Antibody variants against a DUF4286 domain-containing protein

Our target is a DUF4286 domain-containing protein from Muribaculaceae, with this sequence: MLSAAIFNTTFYVERQHADRFLSWLRLTYIPEALASGMITDAMLMRLSEPPDPSAEAYALHLRAENASAANDWINTIGHSLIGLLAEEIGRERLLHFTTPMEQIEI

Our starting binder is an antibody Fv: VH: QVQLVQSGAEVKKPGASVKVSCKAFGYTFTDFSIHWVRQAPGQGLEWVGWIKPENGETKYAQKFQGRVTMTRDTSISTAYMELSRLRSDDTAVYYCARTFFRFSFAPLAVWGQGTMVTVSS VL: DIQMTQSPSSVSASVGDRVTIACRASQDVGKLLNWYQQRPGKAPQLLIYAASNLDSGVPSRFSGSGSGTDFTLTINSLQPEDFATYYCQQSKSTGSTFGGGTKLEIK

A model of the two together, with the target as the first chain:
Amino acid sequence: MLSAAIFNTTFYVERQHADRFLSWLRLTYIPEALASGMITDAMLMRLSEPPDPSAEAYALHLRAENASAANDWINTIGHSLIGLLAEEIGRERLLHFTTPMEQIEI
Amino acid sequence: QVQLVQSGAEVKKPGASVKVSCKAFGYTFTDFSIHWVRQAPGQGLEWVGWIKPENGETKYAQKFQGRVTMTRDTSISTAYMELSRLRSDDTAVYYCARTFFRFSFAPLAVWGQGTMVTVSS
Amino acid sequence: DIQMTQSPSSVSASVGDRVTIACRASQDVGKLLNWYQQRPGKAPQLLIYAASNLDSGVPSRFSGSGSGTDFTLTINSLQPEDFATYYCQQSKSTGSTFGGGTKLEIK
């Protein structure tokens, strides 16, 4: 009935740092997102065709109760987590961008 | 601390070639791609191409294919752009710029000061 | 080749105004769209990358939005130092292209 708010964050990461990136996502980013009370679900995917041979590409789908909760999370906790991840991997080794979406009925 | 320093202004006649240098400071030269972008007087920015200093791989804008050659010398952390068969509409400021990320695509975070190339008879 | 079209080509505005600059790509570039500021006589400077991410040190009055083919740069509460030319650039392909630029004149 109510539209779920889904947002995708795409990450491009230098290939040689991909394992460290995935560990940080699994051990910090995703658990903190789920613990925030604003995010109800997470799905992590590897993209088959990165934009550059030196990169790996990942998509992280997060689900929020509604668009307001998604925006709040993205601009607060999410912004902080992105900053910590960039410090962990190196700002120059990680590109990210987020696309908000809403689930629509078939 | 991260800086790109370009060679000085050049005046050339039509039909000649010009080679502009771009020396990198404050970072590991082979870690990032270098793009070349030009700007004719009073005009907008025009992408010329990029080079990956690590392996010398290049990509050129279609307009410049066959007239531009980008090279580098990793021992002195310097990239080069050579444009041949110059014509008056090649008069422009030529910028080198380093990518923000290790990837070959933009964004372009660090720019050289520009090199004015004037082509006149 | 992906062509980038900026509009308007120039705009005059007063300090404190909100200014919006549009950029359109001939093909879907996703979020891989960057904005640059160029002050007269200076090299361009990165302002926004990946459509909406502000570069370090860029004032919060700047914002970017859009995805696919249509993108917008917005300056809220225009300041005198914002007098410059603004360029968009697609970075989806390994080659790249710039928009024609938008000159912002402050009155």

Every structure and every effect on binding here comes from computation, and none has been measured. Numbering runs sequentially along each chain, not by an antibody scheme.

The site on the target spans strand residues Y12 to E14, A55 and L94 to T99, a helical stretch from R91 to R93, and a loop carrying P51, D52 and S54. We compare each variant with the best design so far, which I call the reference. To begin with, that is the starting Fv.

Swapping in light-chain K31R/L32G is predicted to leave the antibody a far weaker binder. In the reference, both residues rest against target F97, and light-chain L32 also meets target Y12. Glycine would remove that hydrophobic cover, but the variant has no reliable modelled pose, and we cannot separate the two mutations.

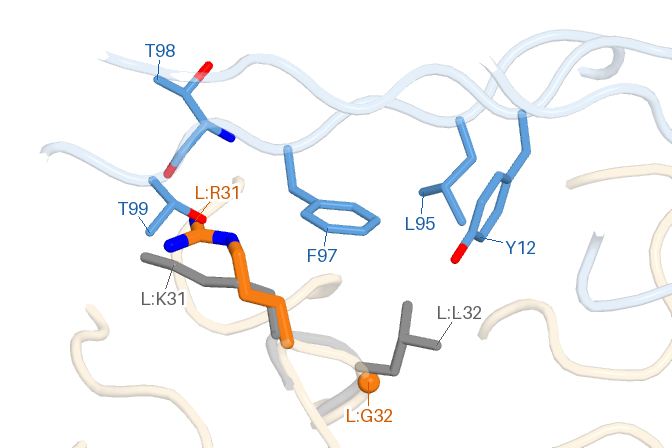
Light-chain K31R/L32G laid onto the reference pose near target Y12 and F97, with old side chains gray, new ones orange and target residues blue. These views use one predicted model apiece and draw its polar contacts as dashes; only those that persist from model to model count as bonds in the text.

For the heavy-chain F101I variant, predicted affinity falls. The original phenylalanine, in CDR-H3, lies against target E92, L94 and L95. Isoleucine is also hydrophobic but differently shaped, and may fit less well there, though its own contacts are uncertain.

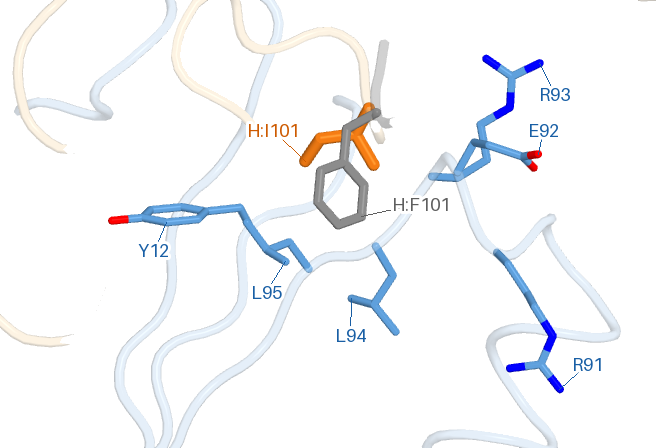
Heavy-chain F101I beside target E92, L94 and L95.

With light-chain N53D, computed binding comes out about equal to the reference. This CDR-L2 asparagine hydrogen-bonds to the backbone of target H96, whereas aspartate only grazes that residue. The bond seems to count for little, and we keep the reference as it is.

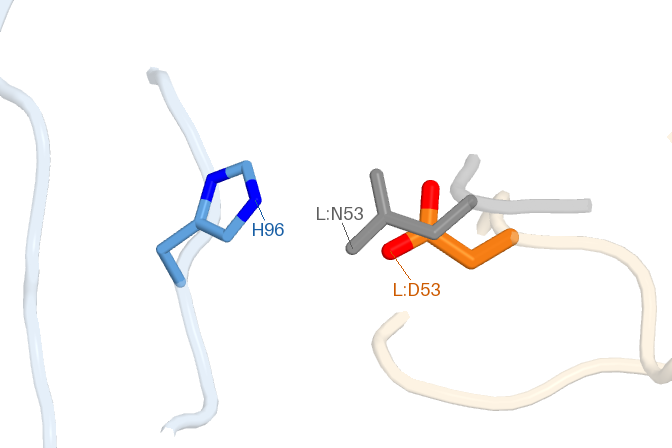
Light-chain N53D next to target H96.

Swapping in heavy-chain F101D with light-chain T94I is expected to weaken binding greatly. The first puts a negative charge where a ring met target E92, L94 and L95, plausibly a poor match for an acid and two leucines. The second replaces a CDR-L3 residue that just brushes target P51. We have no dependable pose to tell us what either new side chain does.

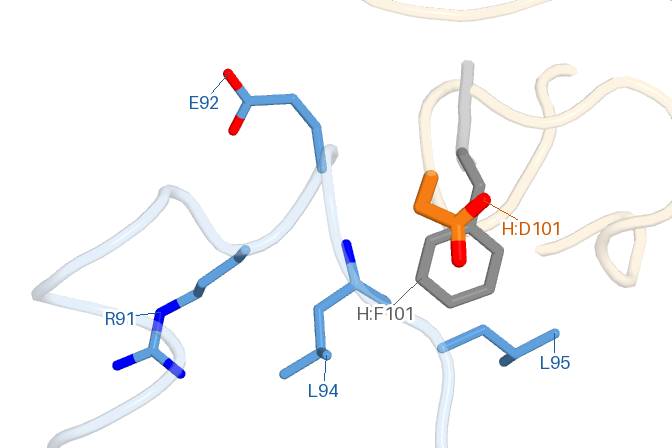
Heavy-chain F101D with target R91, E92, L94 and L95.

For heavy-chain F103Y with light-chain L32D, predicted affinity falls sharply. Heavy-chain F103 normally nestles among target Y12, V13, E14, D52 and A55, where an added hydroxyl may be hard to accommodate. Meanwhile, aspartate brings charge to the spot facing target Y12 and F97. Either could be responsible, and the new arrangement is unresolved.

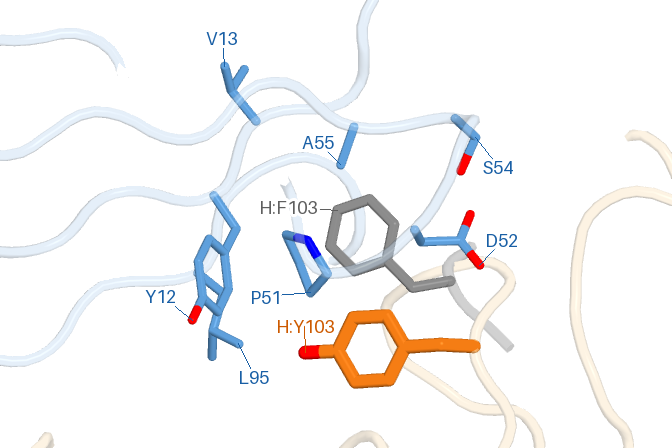
Heavy-chain F103Y among target Y12, V13, D52 and A55.

With heavy-chain F32Y, modelled binding is about unchanged. The CDR-H1 ring still lies against target E92, and its hydroxyl now hydrogen-bonds to it. Polar groups give up water to pair with each other, which may be why the extra bond earns nothing.

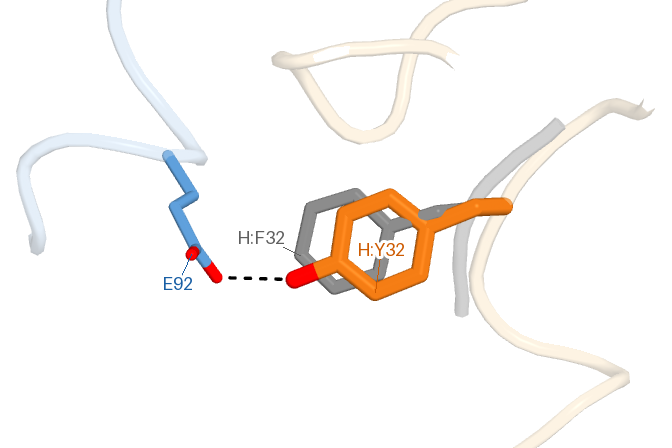
Heavy-chain F32Y beside target E92.

Swapping in heavy-chain F101V/R102H is predicted to give an equally good binder. Valine keeps the contact with target E92 but loses L94 and L95. The arginine had a salt bridge to target E14 and a backbone hydrogen bond to E92, and sat against the like-charged R93. Histidine instead touches and hydrogen-bonds to target E14. Elsewhere, heavy-chain D31 gains a salt bridge to target R93, and light-chain L32 leaves target Y12. These shifts may offset each other, so the ring at heavy-chain 101 is dispensable in at least this setting.

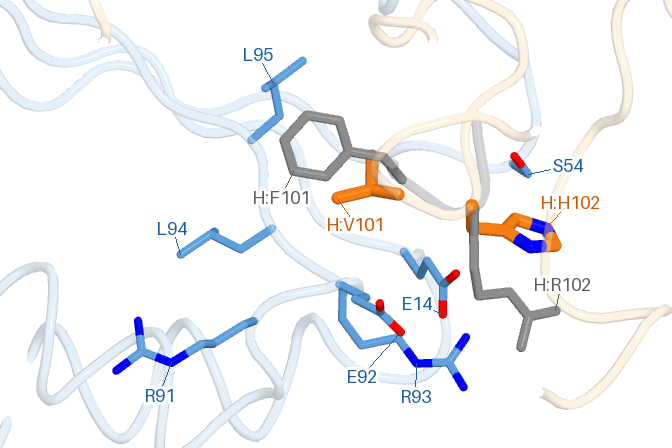
Heavy-chain F101V/R102H with target E14 and E92 to L95.

For the heavy-chain R102Y variant, computed affinity stays level. Tyrosine keeps the backbone hydrogen bond to target E92 and lies against E14, E92 and R93. The salt bridge to target E14 goes, but so does the positive charge beside R93, perhaps an even trade.

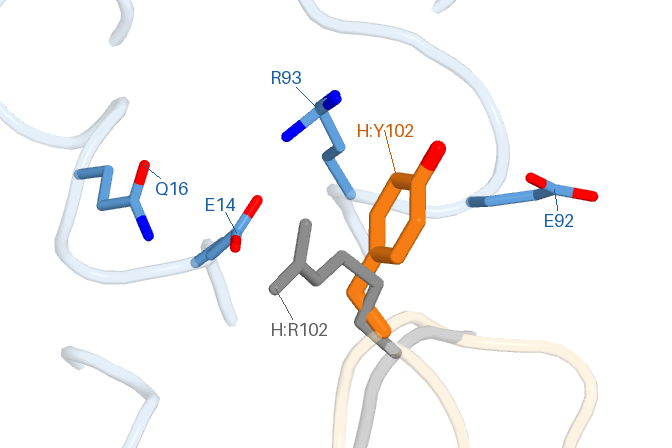
Heavy-chain R102Y near target E14, E92 and R93.

With heavy-chain F32H/F101W/F103E, predicted binding comes out far weaker. These phenylalanines together covered target E92, L94 and L95 and the patch around Y12. Glutamate near target E14 and D52 could be repelled, and tryptophan could be too bulky, but no trustworthy structure is available to check either idea.

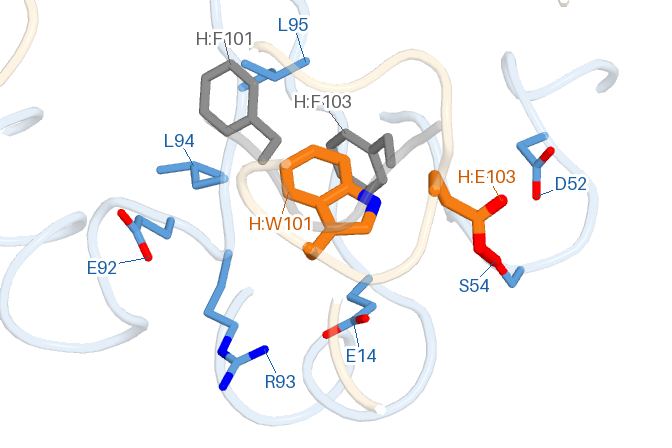
Heavy-chain F101W/F103E with target E14, D52, E92 and L95.

Swapping in heavy-chain F101I with light-chain L32F is expected to leave a far weaker binder, whose placement is uncertain. The heavy-chain mutation cost less alone, so the light-chain one seems to add to the loss here. Perhaps a ring fits against target Y12 and F97 less comfortably than leucine.

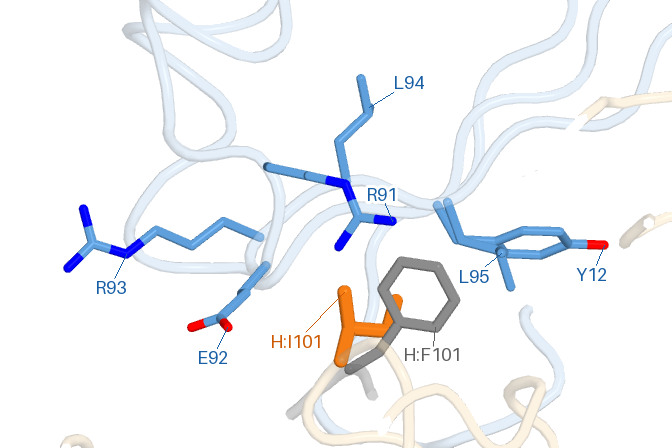
Heavy-chain F101I near target Y12, E92, L94 and L95.

For heavy-chain F32Y/K52Y with light-chain L32Y, modelled affinity drops steeply, and the new contacts cannot be read reliably. Heavy-chain F32Y was neutral alone, so suspicion falls on the others. One removes the CDR-H2 lysine's salt bridge to target D52, and the other puts a larger side chain by target Y12 and F97.

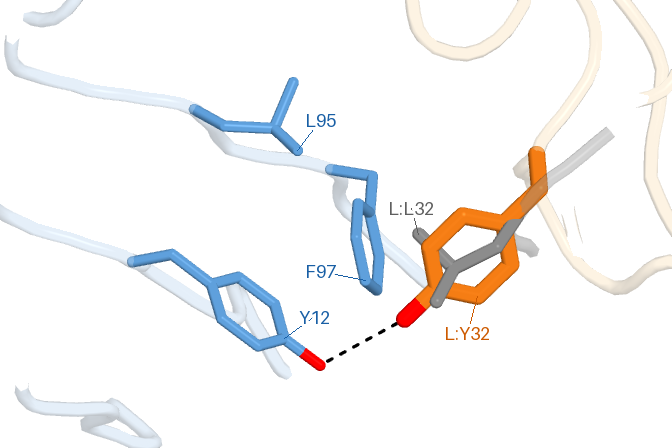
Light-chain L32Y beside target Y12, L95 and F97.

With heavy-chain F105H and light-chain K31V/Y49L, computed binding comes out much weaker. In the reference, heavy-chain F105 contacts target Y12, P51 and D52, light-chain K31 meets target F97, and light-chain framework residue Y49 meets target L95. Packing may suffer at any of these places, but without a credible pose we cannot say which.

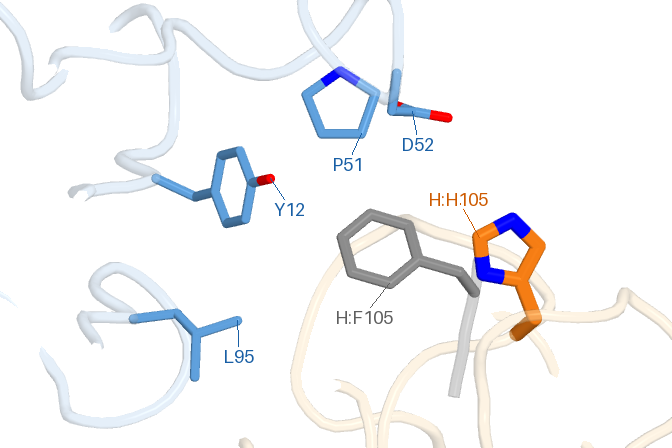
Heavy-chain F105H among target Y12, P51, D52 and L95.

Swapping in heavy-chain S33Y with light-chain N53D is predicted to make a stronger binder. The CDR-H1 serine had no steady target contact, while tyrosine reaches target D52 with a hydrogen bond. The light-chain aspartate again gives up the bond to target H96. Heavy-chain K52 also loses its salt bridge to target D52, and heavy-chain R102 its packing against target E14. Since light-chain N53D was neutral alone, tyrosine is the likelier source of the gain. Both mutations enter the new reference.

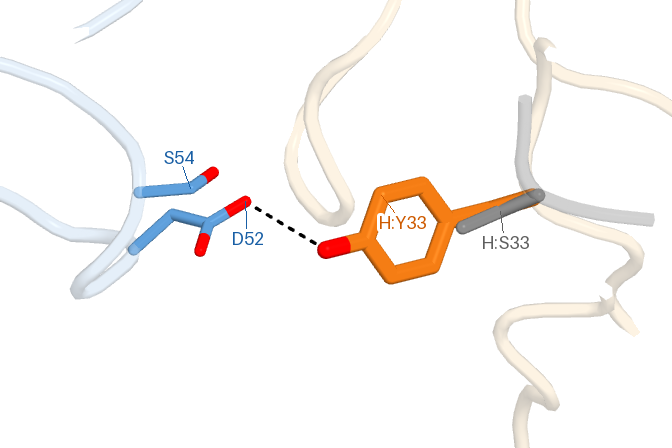
Heavy-chain S33Y near target D52 and S54.

For the light-chain G30I variant, predicted affinity rises. Glycine made no lasting contact, and isoleucine now packs against target F97, probably extending CDR-L1's hydrophobic cover of that ring. Notice that the gain comes even though heavy-chain Y33 loses its hydrogen bond to target D52. We carry this mutation forward.

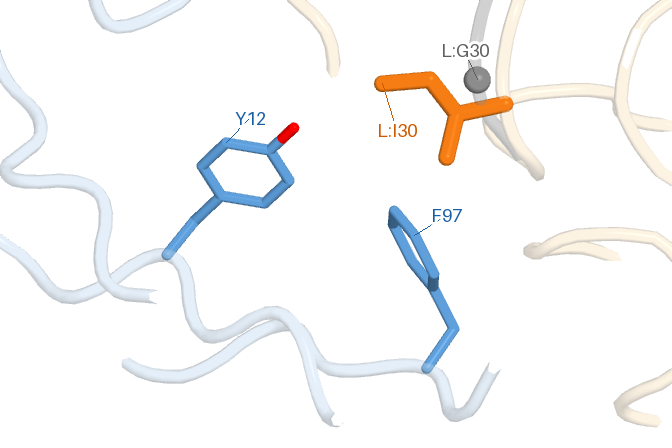
Light-chain G30I with target Y12 and F97.

With heavy-chain E57G/F100K and light-chain G95P, modelled binding comes out stronger. Heavy-chain position 100 only skims target E92, before and after, and the other two positions make no steady target contact in either form. Heavy-chain R102 even loses a salt bridge that it made to target E92 in the reference. The contacts do not explain this gain, and all three mutations go forward together.

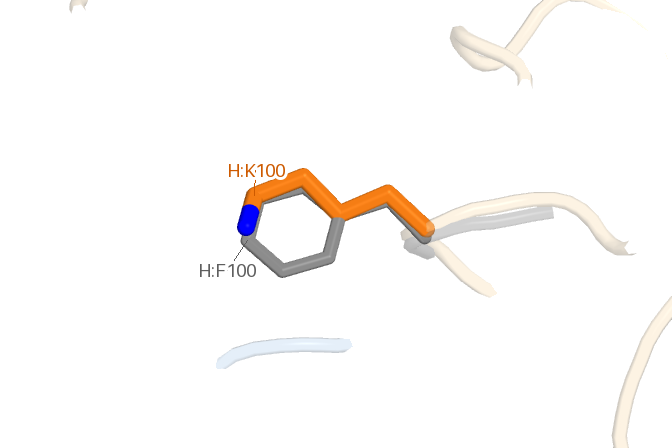
Heavy-chain F100K, with no target residue close enough to draw.

Swapping in heavy-chain F103T with light-chain K31I is expected to leave a far weaker binder. In the current reference, the phenylalanine touches target Y12, V13, E14, A55, R93 and L95. The lysine lies against target F97 and hydrogen-bonds to the backbone of T98. Threonine is probably too small for the first role, and isoleucine's side chain cannot hydrogen-bond, though the variant's pose is too uncertain to confirm either explanation.

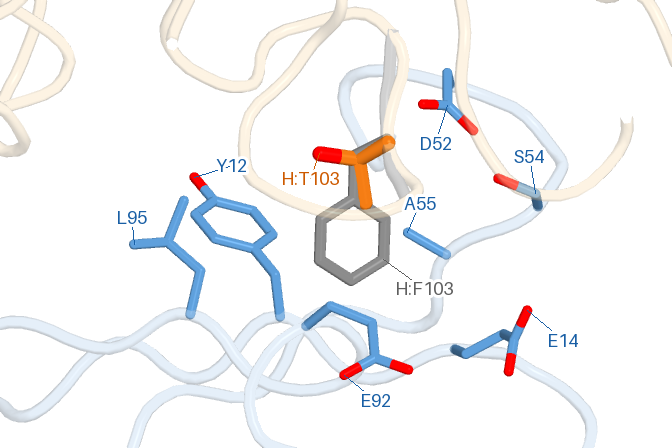
Heavy-chain F103T laid onto the reference pose near target Y12, E14, A55 and L95.

For the light-chain I30S/L32F variant, computed affinity falls. Serine hardly reaches target F97, where isoleucine packed, while phenylalanine keeps leucine's contacts with target Y12 and F97. The lost packing is a natural explanation, although the larger ring may contribute too. The reference stands.

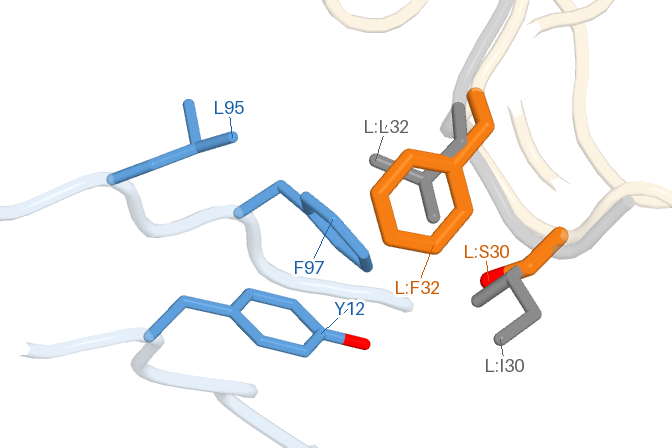
Light-chain I30S/L32F beside target Y12, L95 and F97.

The best design overall therefore carries heavy-chain S33Y/E57G/F100K and light-chain G30I/N53D/G95P. It is predicted to bind far more strongly than the start, with a confidently modelled interface. Here is its sequence: VH: QVQLVQSGAEVKKPGASVKVSCKAFGYTFTDFYIHWVRQAPGQGLEWVGWIKPENGGTKYAQKFQGRVTMTRDTSISTAYMELSRLRSDDTAVYYCARTKFRFSFAPLAVWGQGTMVTVSS VL: DIQMTQSPSSVSASVGDRVTIACRASQDVIKLLNWYQQRPGKAPQLLIYAASDLDSGVPSRFSGSGSGTDFTLTINSLQPEDFATYYCQQSKSTPSTFGGGTKLEIK

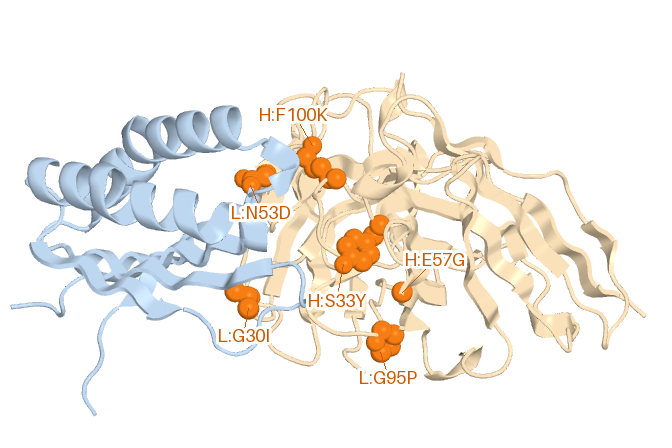
The whole final complex, with the target pale blue, the binder pale orange and side chains that differ from the start as orange spheres.

So what does this target want? The predictions favor hydrophobic cover over target Y12, L95 and F97. On the heavy-chain side, that means phenylalanines at 101, 103 and 105, although valine at 101 is tolerated alongside histidine at 102. On the light-chain side, I30, K31, L32 and A50 gather around target F97, while light-chain Y49 covers target L95. An aliphatic side chain at light-chain 30 is the one gain shown by a lone mutation.

Around that core, heavy-chain S104 hydrogen-bonds to target D52, and light-chain K31 to the backbone of target T98. Tyrosine appears favored at heavy-chain 33, though its hydrogen bond does not persist. Other positions are forgiving: heavy-chain 32 takes phenylalanine or tyrosine, heavy-chain 102 arginine or tyrosine, and light-chain 53 asparagine or aspartate.

The predictions disfavor isoleucine at heavy-chain 101. They also disfavor variants that put an acid there, replace heavy-chain F103 or F105, or replace light-chain K31 or L32, though those warnings rest on combined mutations and are less certain for any one position.